# Fitting a helical minibinder to a schistosome MD-2-related protein

The starting design is a 68-residue, four-helix minibinder set against an MD-2-related lipid-recognition domain-containing protein from Schistosomatidae.

Target sequence: MVALWFVSLLLVCLVHSEPYRDCGSKVGKLHSLTVTPCDRIPCALYKGRNATVTIEFSTQETVKDGHISVHGVIAHVPVPFPLDNSKLCNFVSPVCPLTPSIENYTHTYSLYVSTSYPSISLTIRWELQDSSNEDIVCVEFPVQLI

Starting design: QVEFTPEEVAEYKRLGKIIVAFLGPERFKEFVRKRVPAIKPDDTSSIARLFLLFMQMRDSGEFKELLQ

Predicted complex (target, then binder):
């Protein structure tokens, strides 16, 4: 009887892992990217719902202020994706200033996927930048807008 | 004056509508405005040709087709 519960728990814990690449992290290091929810690969972003991006990273320099820059790459054209709030320090833990003495920072951002967006596949470029517009982290990952 | 095939025009209009859906009309106009001055007349890349078509559509008053 106990084995059936372990099988059920394993089925509930099945999570898809989004493929991603480092596109030019300079000031810091990219540790991982997670997209939530992710029920298929590439992760589907559902129009009319929120999607959450989680980036684990570190920095090699102190960063007091920074910003988030997001592009949708469509036919090789990087199209800016507007954010309501692009202040990096509002979306990291531990809190700013970012310091090299902390081994890992977590950036978490929840965005609403507009119902006006087309149903397409694209690559998202997600950049965390310092106050000089240098990339702390650059990550690219494919998505399907459904 | 740059020439486009009917197939290019159809594809570039399709891409334009997709980009407008992400940016909205005002941000799309600014996006085109920022990219056009750097494009040389002899640049044959697909990206350069796309923005040259957008500029021609803006100048001819056809931008409305993308903004619908």
């Amino acid at each position: 009887m106990v084995a059936l519960w372990f099988v059920s728990l394993l089925l509930v814990c099945l999570v898809h892992s989004e493929p991603y690449r480092d596109c030019g992290s300079k000031v810091g290091k990219l540790h991982s990217l997670t997209v939530t929810p992710c029920d298929r690969i590439p992760c589907a972003l559902y129009k009319g719902r929120n999607a959450t991006v989680t980036i684990e990273f570190s920095t090699q320099e102190t960063v007091k202020d920074g910003h988030i820059s997001v592009h949708g790459v469509i036919a090789h054209v990087p199209v800016p994706f507007p954010l309501d709030n692009s202040k990096l320090c509002n979306f990291v833990s531990p809190v700013c200033p970012l310091t090299p003495s902390i081994e890992n920072y977590t950036h978490t951002y929840s965005l609403y996927v507009s119902t006006s967006y087309p149903s397409i596949s694209l690559t998202i470029r997600w950049e965390l930048q310092d106050s000089s517009n240098e990339d702390i982290v650059c990550v690219e990952f494919p998505v399907q807008l459904i | 004056q740059v020439e486009f095939t009917p197939e290019e025009v159809a594809e570039y209009k399709r891409l334009g509508k997709i980009i407008v859906a992400f940016l909205g009309p005002e941000r799309f106009k600014e996006f085109v405005r920022k990219r056009v001055p750097a494009i040389k007349p002899d640049d044959t890349s697909s990206i350069a040709r796309l923005f040259l078509l957008f500029m021609q559509m803006r100048d001819s008053g056809e931008f409305k087709e993308l903004l619908q």

All structures and outcomes here are computed predictions, with nothing measured in a lab.

The binder sits on a largely nonpolar patch of strands and loops. Along helix 1, L15 meets target A75, I18 meets target I74, A21 meets target P118, and I19 and L23 share target V79. Binder F22 spreads across target I74, V79, F81, Y117, P118, I120 and L145.

On helix 2, R27 rests against target P82, F31 covers target V77, V79 and P80, and R35 donates a hydrogen bond to the backbone of target P78. Helix 3 brings I47 to target H76 and F51 to target V77.

Each candidate is made from, and compared with, the best design so far, called the baseline. Residues belong to the binder unless marked as the target's.

## The rim and the helices around target V77

With L15->I + S46->R, the modelled complex seems more tightly bound. On helix 1, isoleucine keeps leucine's contact with target A75. On helix 3, arginine grazes that same alanine, where serine had no lasting contact. The pair may enclose this small loop residue more snugly, though neither edit can take the credit alone. Both enter the baseline.

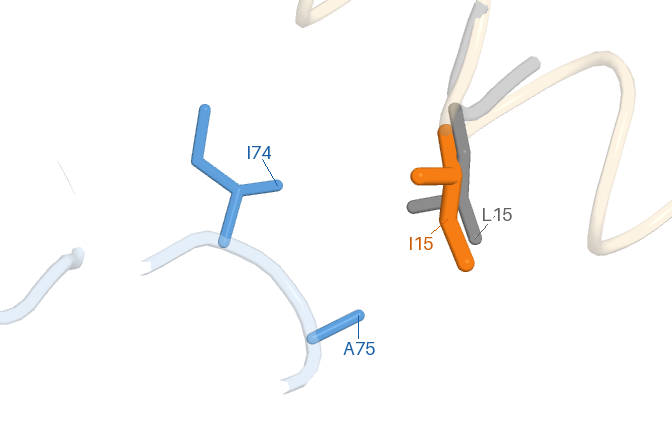
L15->I beside target I74 and A75, with the old side chain gray, the new one orange and target residues blue. The close-ups each come from a single predicted structure, whose polar contacts are dashed; the text counts only contacts that most of the models share.

The binder carrying P37->A is predicted to outperform the baseline in binding the target. Neither residue at this helix 2 position holds a target contact, but L23 gains one with target P80. Proline lacks the backbone NH used in helical hydrogen bonding, so alanine may help indirectly by letting the helix settle. The edit is kept.

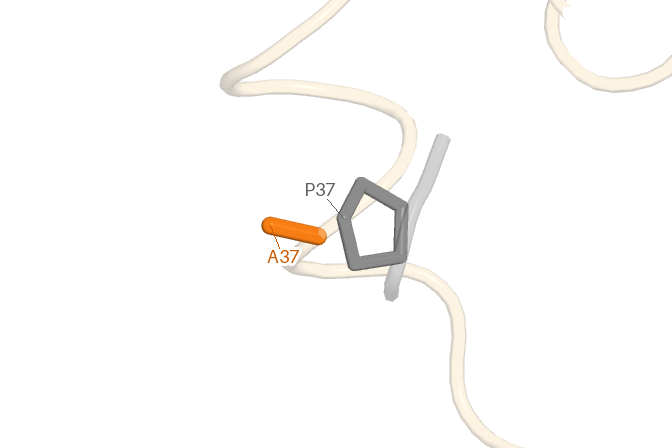
P37->A, with no target residue near enough to draw.

The R27->K + R35->F pair compromises predicted affinity. On helix 2, lysine only brushes target P82, where arginine rested firmly. R35 merely skims target V77 and P78 in this baseline, and phenylalanine loses even that. Arginine's reach may matter at either position, and both arginines stay.

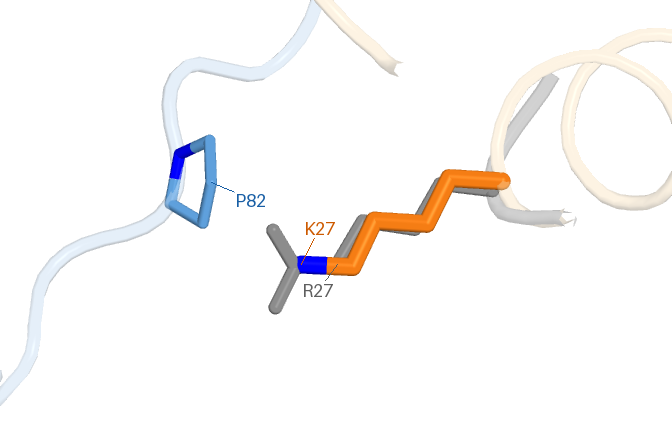
R27->K next to target P82.

Swapping in F51->Y + M55->Q + L66->F is expected to make a stronger binder. Tyrosine keeps an aromatic ring against target V77, while positions 55 on helix 3 and 66 on helix 4 remain off the interface.

Around them, the contacts shift. R35 now lies against target P78 and hydrogen-bonds to its backbone, and L50 reaches target V77. F31 lets go of target V77 and V79, and I47 leaves target H76. This suggests a better seating of the helices, which cannot be traced to any one edit. All three are carried forward.

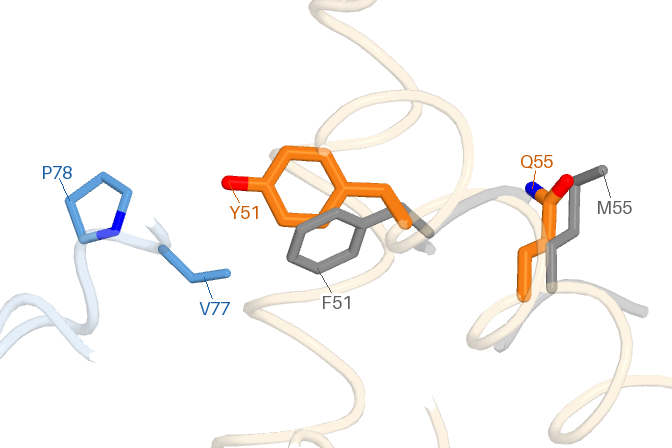
F51->Y + M55->Q, shown with target V77 and P78.

## The patch around target Y117 and the backbone at target P78

With F22->L, binding is expected to stay about level with the baseline. On helix 1, leucine retains target I74, F81, Y117 and P118 but gives up target I120 and L145. A medium-sized nonpolar side chain apparently covers enough of this patch. The baseline keeps F22.

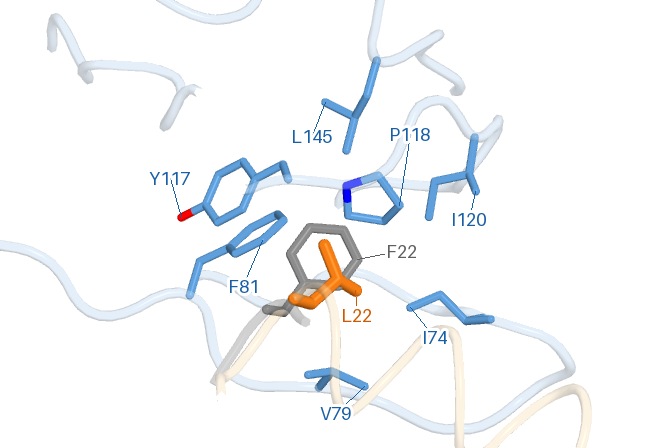
F22->L among target I74, V79, F81, Y117, P118, I120 and L145.

With R35->Q, the modelled complex seems more loosely bound. Glutamine loses both the hydrogen bond and the packing at target P78, although F31 regains target V77. Glutamine can donate hydrogen bonds, but it is probably too short to reach this carbonyl. The edit is dropped.

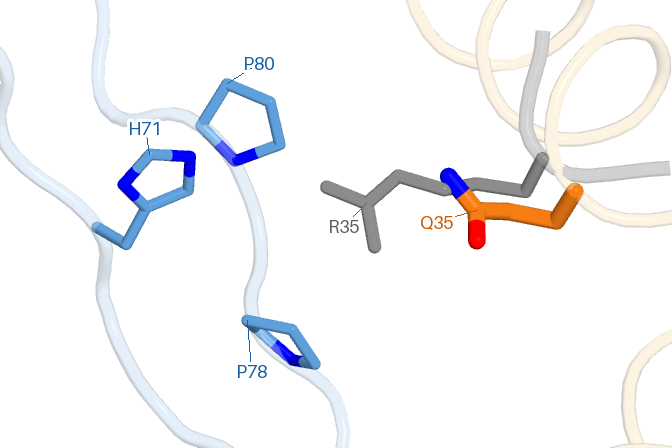
R35->Q near target H71, P78 and P80.

The candidate carrying F22->L + E62->R outperforms the baseline in predicted binding. Leucine holds target I74, Y117 and P118 while releasing target F81, I120 and L145. Since F22->L alone is about neutral, the gain points to E62->R, at least in this pairing. Position 62 on helix 4 has no stable target contact before or after the charge reversal, so the contacts do not explain the benefit. Both edits join the baseline.

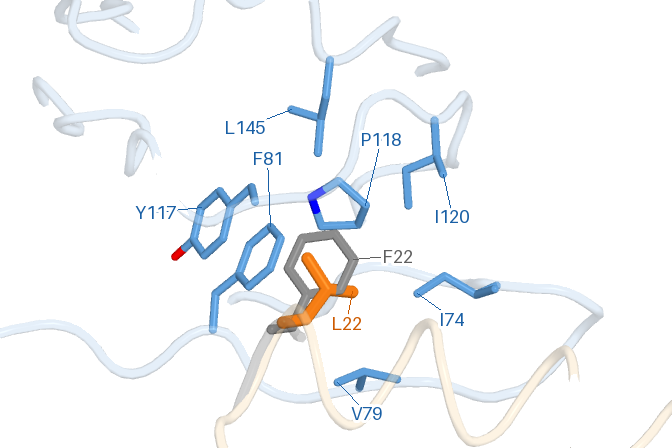
F22->L within the patch formed by target I74, V79, F81, Y117, P118, I120 and L145.

The L23->V + R35->K pair severely compromises predicted affinity. On helix 1, valine trades leucine's firm contact with target V79 for a glancing approach to target V79 and P80. Lysine keeps the positive charge but loses the hydrogen bond and scarcely reaches target P78. Both edits look conservative, yet each shortens a contacting side chain, and either could be costly. Neither is kept.

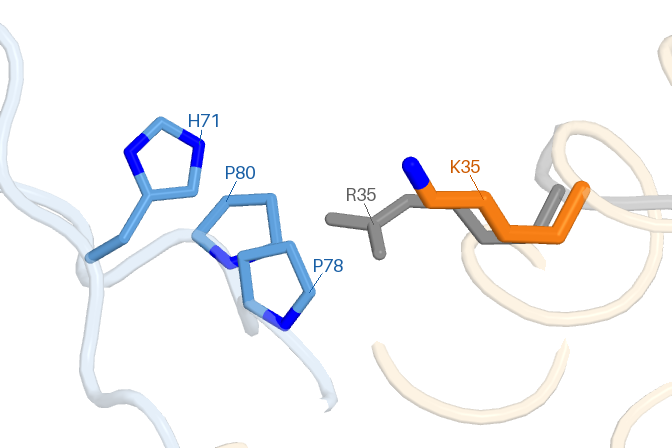
R35->K alongside target H71, P78 and P80.

## The target strand from V77 to P80

Swapping in I15->L + F31->W is expected to leave a weaker binder. Position 15 meets target A75 either way, and tryptophan on helix 2 adds target V77 to the existing contact with target P80. L23 also gains target P80, but L22 loses target I74, and R35 loses both its bond and its packing at target P78. The added contacts apparently fail to repay those losses, and the baseline stands.

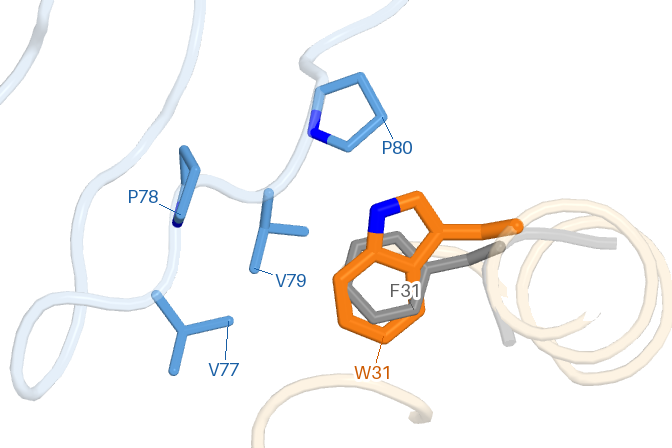
F31->W against target V77, P78, V79 and P80.

With F31->W + I47->L, binding is expected to fall far below the baseline. Tryptophan again spans target V77 and P80, and R35 again releases target P78. On helix 3, leucine meets target V77 as isoleucine does, so the contacts leave the size of the drop unexplained. Both edits are discarded.

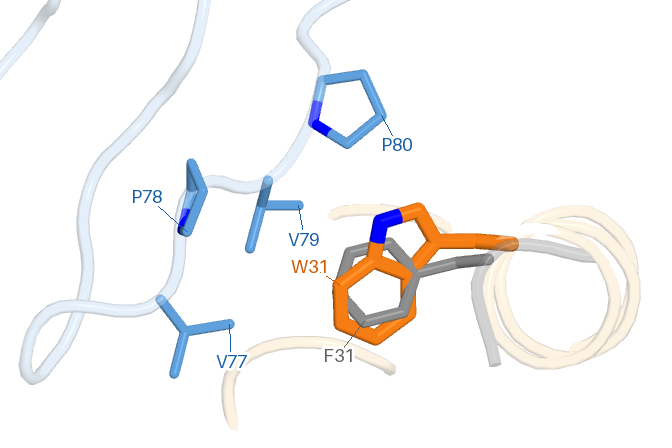
F31->W beside the target strand from V77 to P80.

With R35->Y + L50->F, the modelled complex seems far more loosely bound. Tyrosine forfeits arginine's hold on target P78, while phenylalanine on helix 3 preserves the contact with target V77. Elsewhere, L23 gains target F81, R46 hydrogen-bonds to the backbone of target A75, and L22 loses target I74. A rigid ring seems a poor substitute for flexible arginine, though extra bulk at position 50 may also hurt. Neither edit is retained.

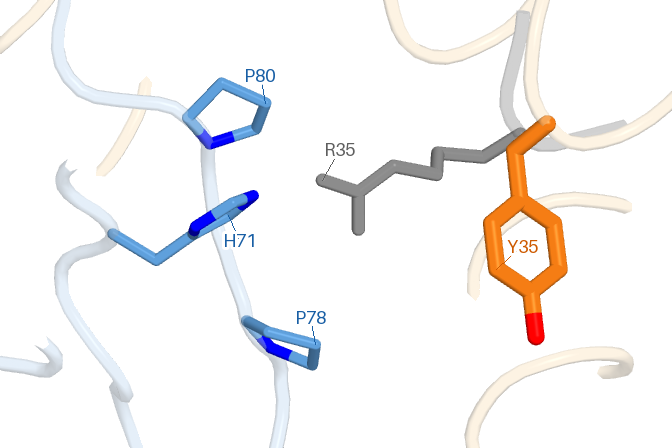
R35->Y with target H71, P78 and P80.

The binder carrying only F31->W is predicted to underperform the baseline. Tryptophan keeps target P80 and adds target V77, but Y51 loses that valine and R35 parts from target P78. These losses can now be assigned to the tryptophan, whose larger ring probably crowds its neighbours along the strand. F31 stays.

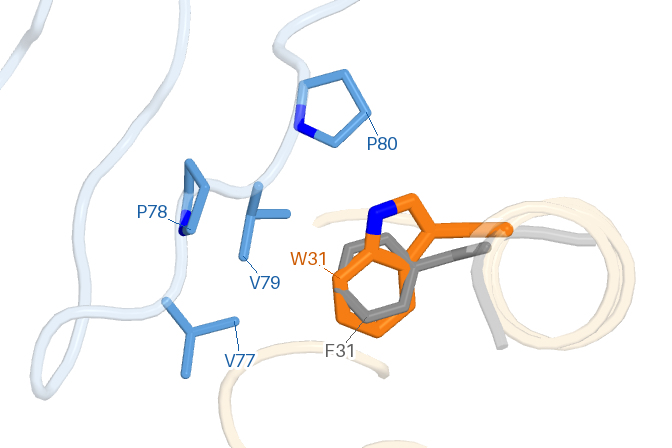
F31->W near target V77, P78, V79 and P80.

The R35->M edit sharply reduces predicted affinity. Methionine is long and flexible, but its side chain cannot donate a hydrogen bond, and it keeps neither of arginine's interactions with target P78. A long nonpolar arm therefore seems insufficient here. The baseline is unchanged.

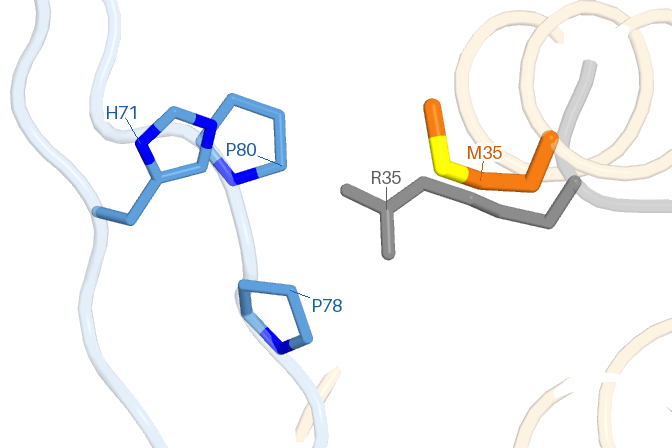
R35->M beside target H71, P78 and P80.

## The contact faces of helices 1 and 2

Swapping in L22->M + R35->E is expected to leave a much weaker binder. Methionine keeps target I74 and Y117 and exchanges target P118 for F81. Glutamate loses the hold on target P78, as might be expected of a negative group offered to a carbonyl oxygen. That loss is a plausible cause, although the edits are not tested separately. Neither is carried forward.

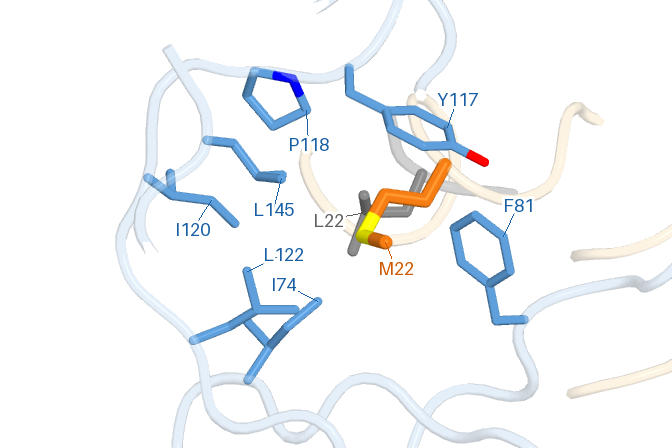
L22->M among target I74, F81, Y117, P118, I120, L122 and L145.

With L22->A + L23->I, binding is expected to decrease steeply. Alanine loses target I74 and only skims target Y117 and P118. Isoleucine maintains the contact with target V79, and F31 picks up target V77. A lone methyl group probably covers too little of the nonpolar patch, though altered branching at position 23 may contribute. Both leucines stay.

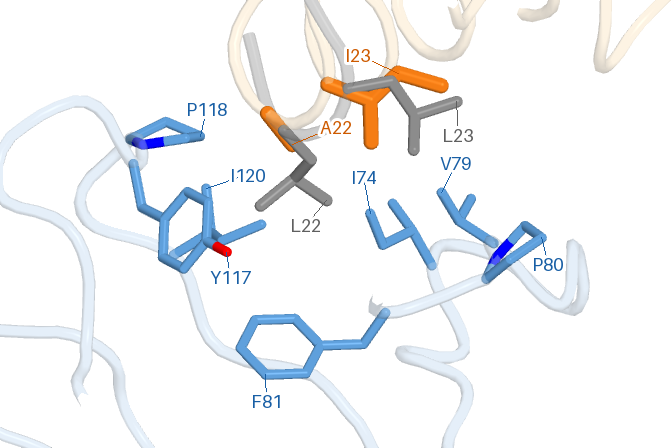
L22->A + L23->I facing target I74, V79, P80, F81, Y117, P118 and I120.

With E7->A + E30->A + F31->W, the modelled complex seems less tightly bound. Positions 7 on helix 1 and 30 on helix 2 form no persistent target contact with either side chain. Tryptophan adds target V77 while Y51 loses it and R35 releases target P78, just as with F31->W alone. The alanines bring no evident rescue, and the candidate is set aside.

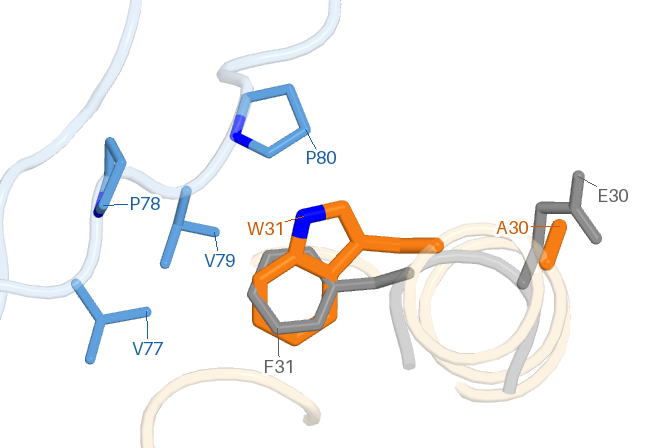
F31->W + E30->A, shown with target V77, P78, V79 and P80.

The candidate carrying R35->S falls short of the baseline in predicted binding. Serine appears too short to reach target P78, and both the bond and the packing disappear. F31 gains target V77 and V79. Such partial compensation might explain why serine and glutamine cost less than methionine, which brings none. R35 remains.

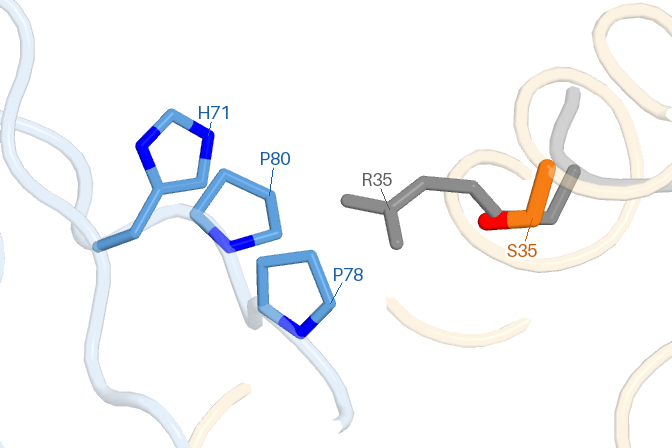
R35->S near target H71, P78 and P80.

The F31->W + R35->P pair greatly compromises predicted affinity. Tryptophan keeps target P80, adds target V77 and makes its own hydrogen bond to the backbone of target P78. Proline loses arginine's contacts and may also distort helix 2. Supplying the bond from another position is apparently not enough in this setting, and neither edit is kept.

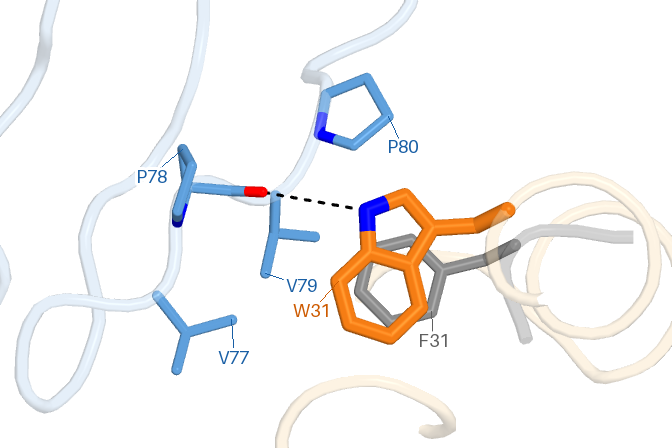
F31->W alongside target V77, P78, V79 and P80.

## The whole interface

The best design carries L15->I + F22->L + P37->A + S46->R + F51->Y + M55->Q + E62->R + L66->F. It is predicted to bind far better than the starting design, and its interface is modelled with confidence.

Final design: QVEFTPEEVAEYKRIGKIIVALLGPERFKEFVRKRVAAIKPDDTSRIARLYLLFQQMRDSGRFKEFLQ

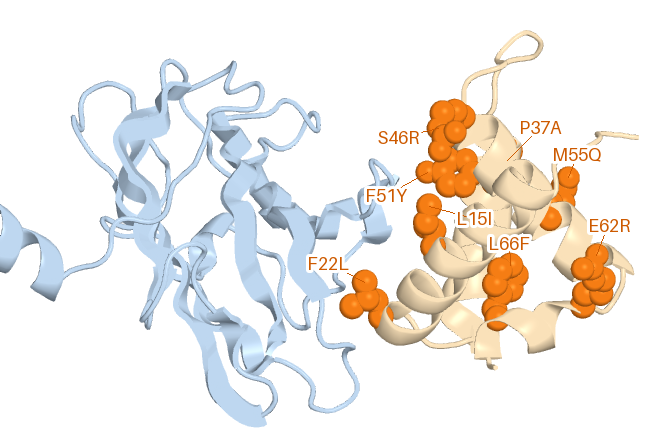
The final complex, with the target pale blue, the binder pale orange and side chains that differ from the start as orange spheres.

The predictions favor a closely fitted nonpolar face with arginine at position 35, hydrogen-bonded to the backbone of target P78. Every candidate that replaces this arginine fares worse, including those with glutamine, serine or methionine as the sole edit. Beside it, position 31 favors phenylalanine against target P80, since tryptophan consistently costs the arginine its hold.

On helix 1, position 22 accepts leucine or phenylalanine against target I74, Y117 and P118, and L23 covers target V79. I15, I18, I19 and A21 complete that nonpolar face. On helix 3, I47, L50 and Y51 gather around target V77, while R27 on helix 2 reaches target P82. Away from the contacts, the predictions favor alanine over proline at position 37 and, alongside L22, arginine over glutamate at position 62.

They argue most clearly against replacing R35 or enlarging F31 to tryptophan. With less certainty, because these edits come only in combinations, they also disfavor alanine at position 22, valine or isoleucine at 23, and leucine at 47.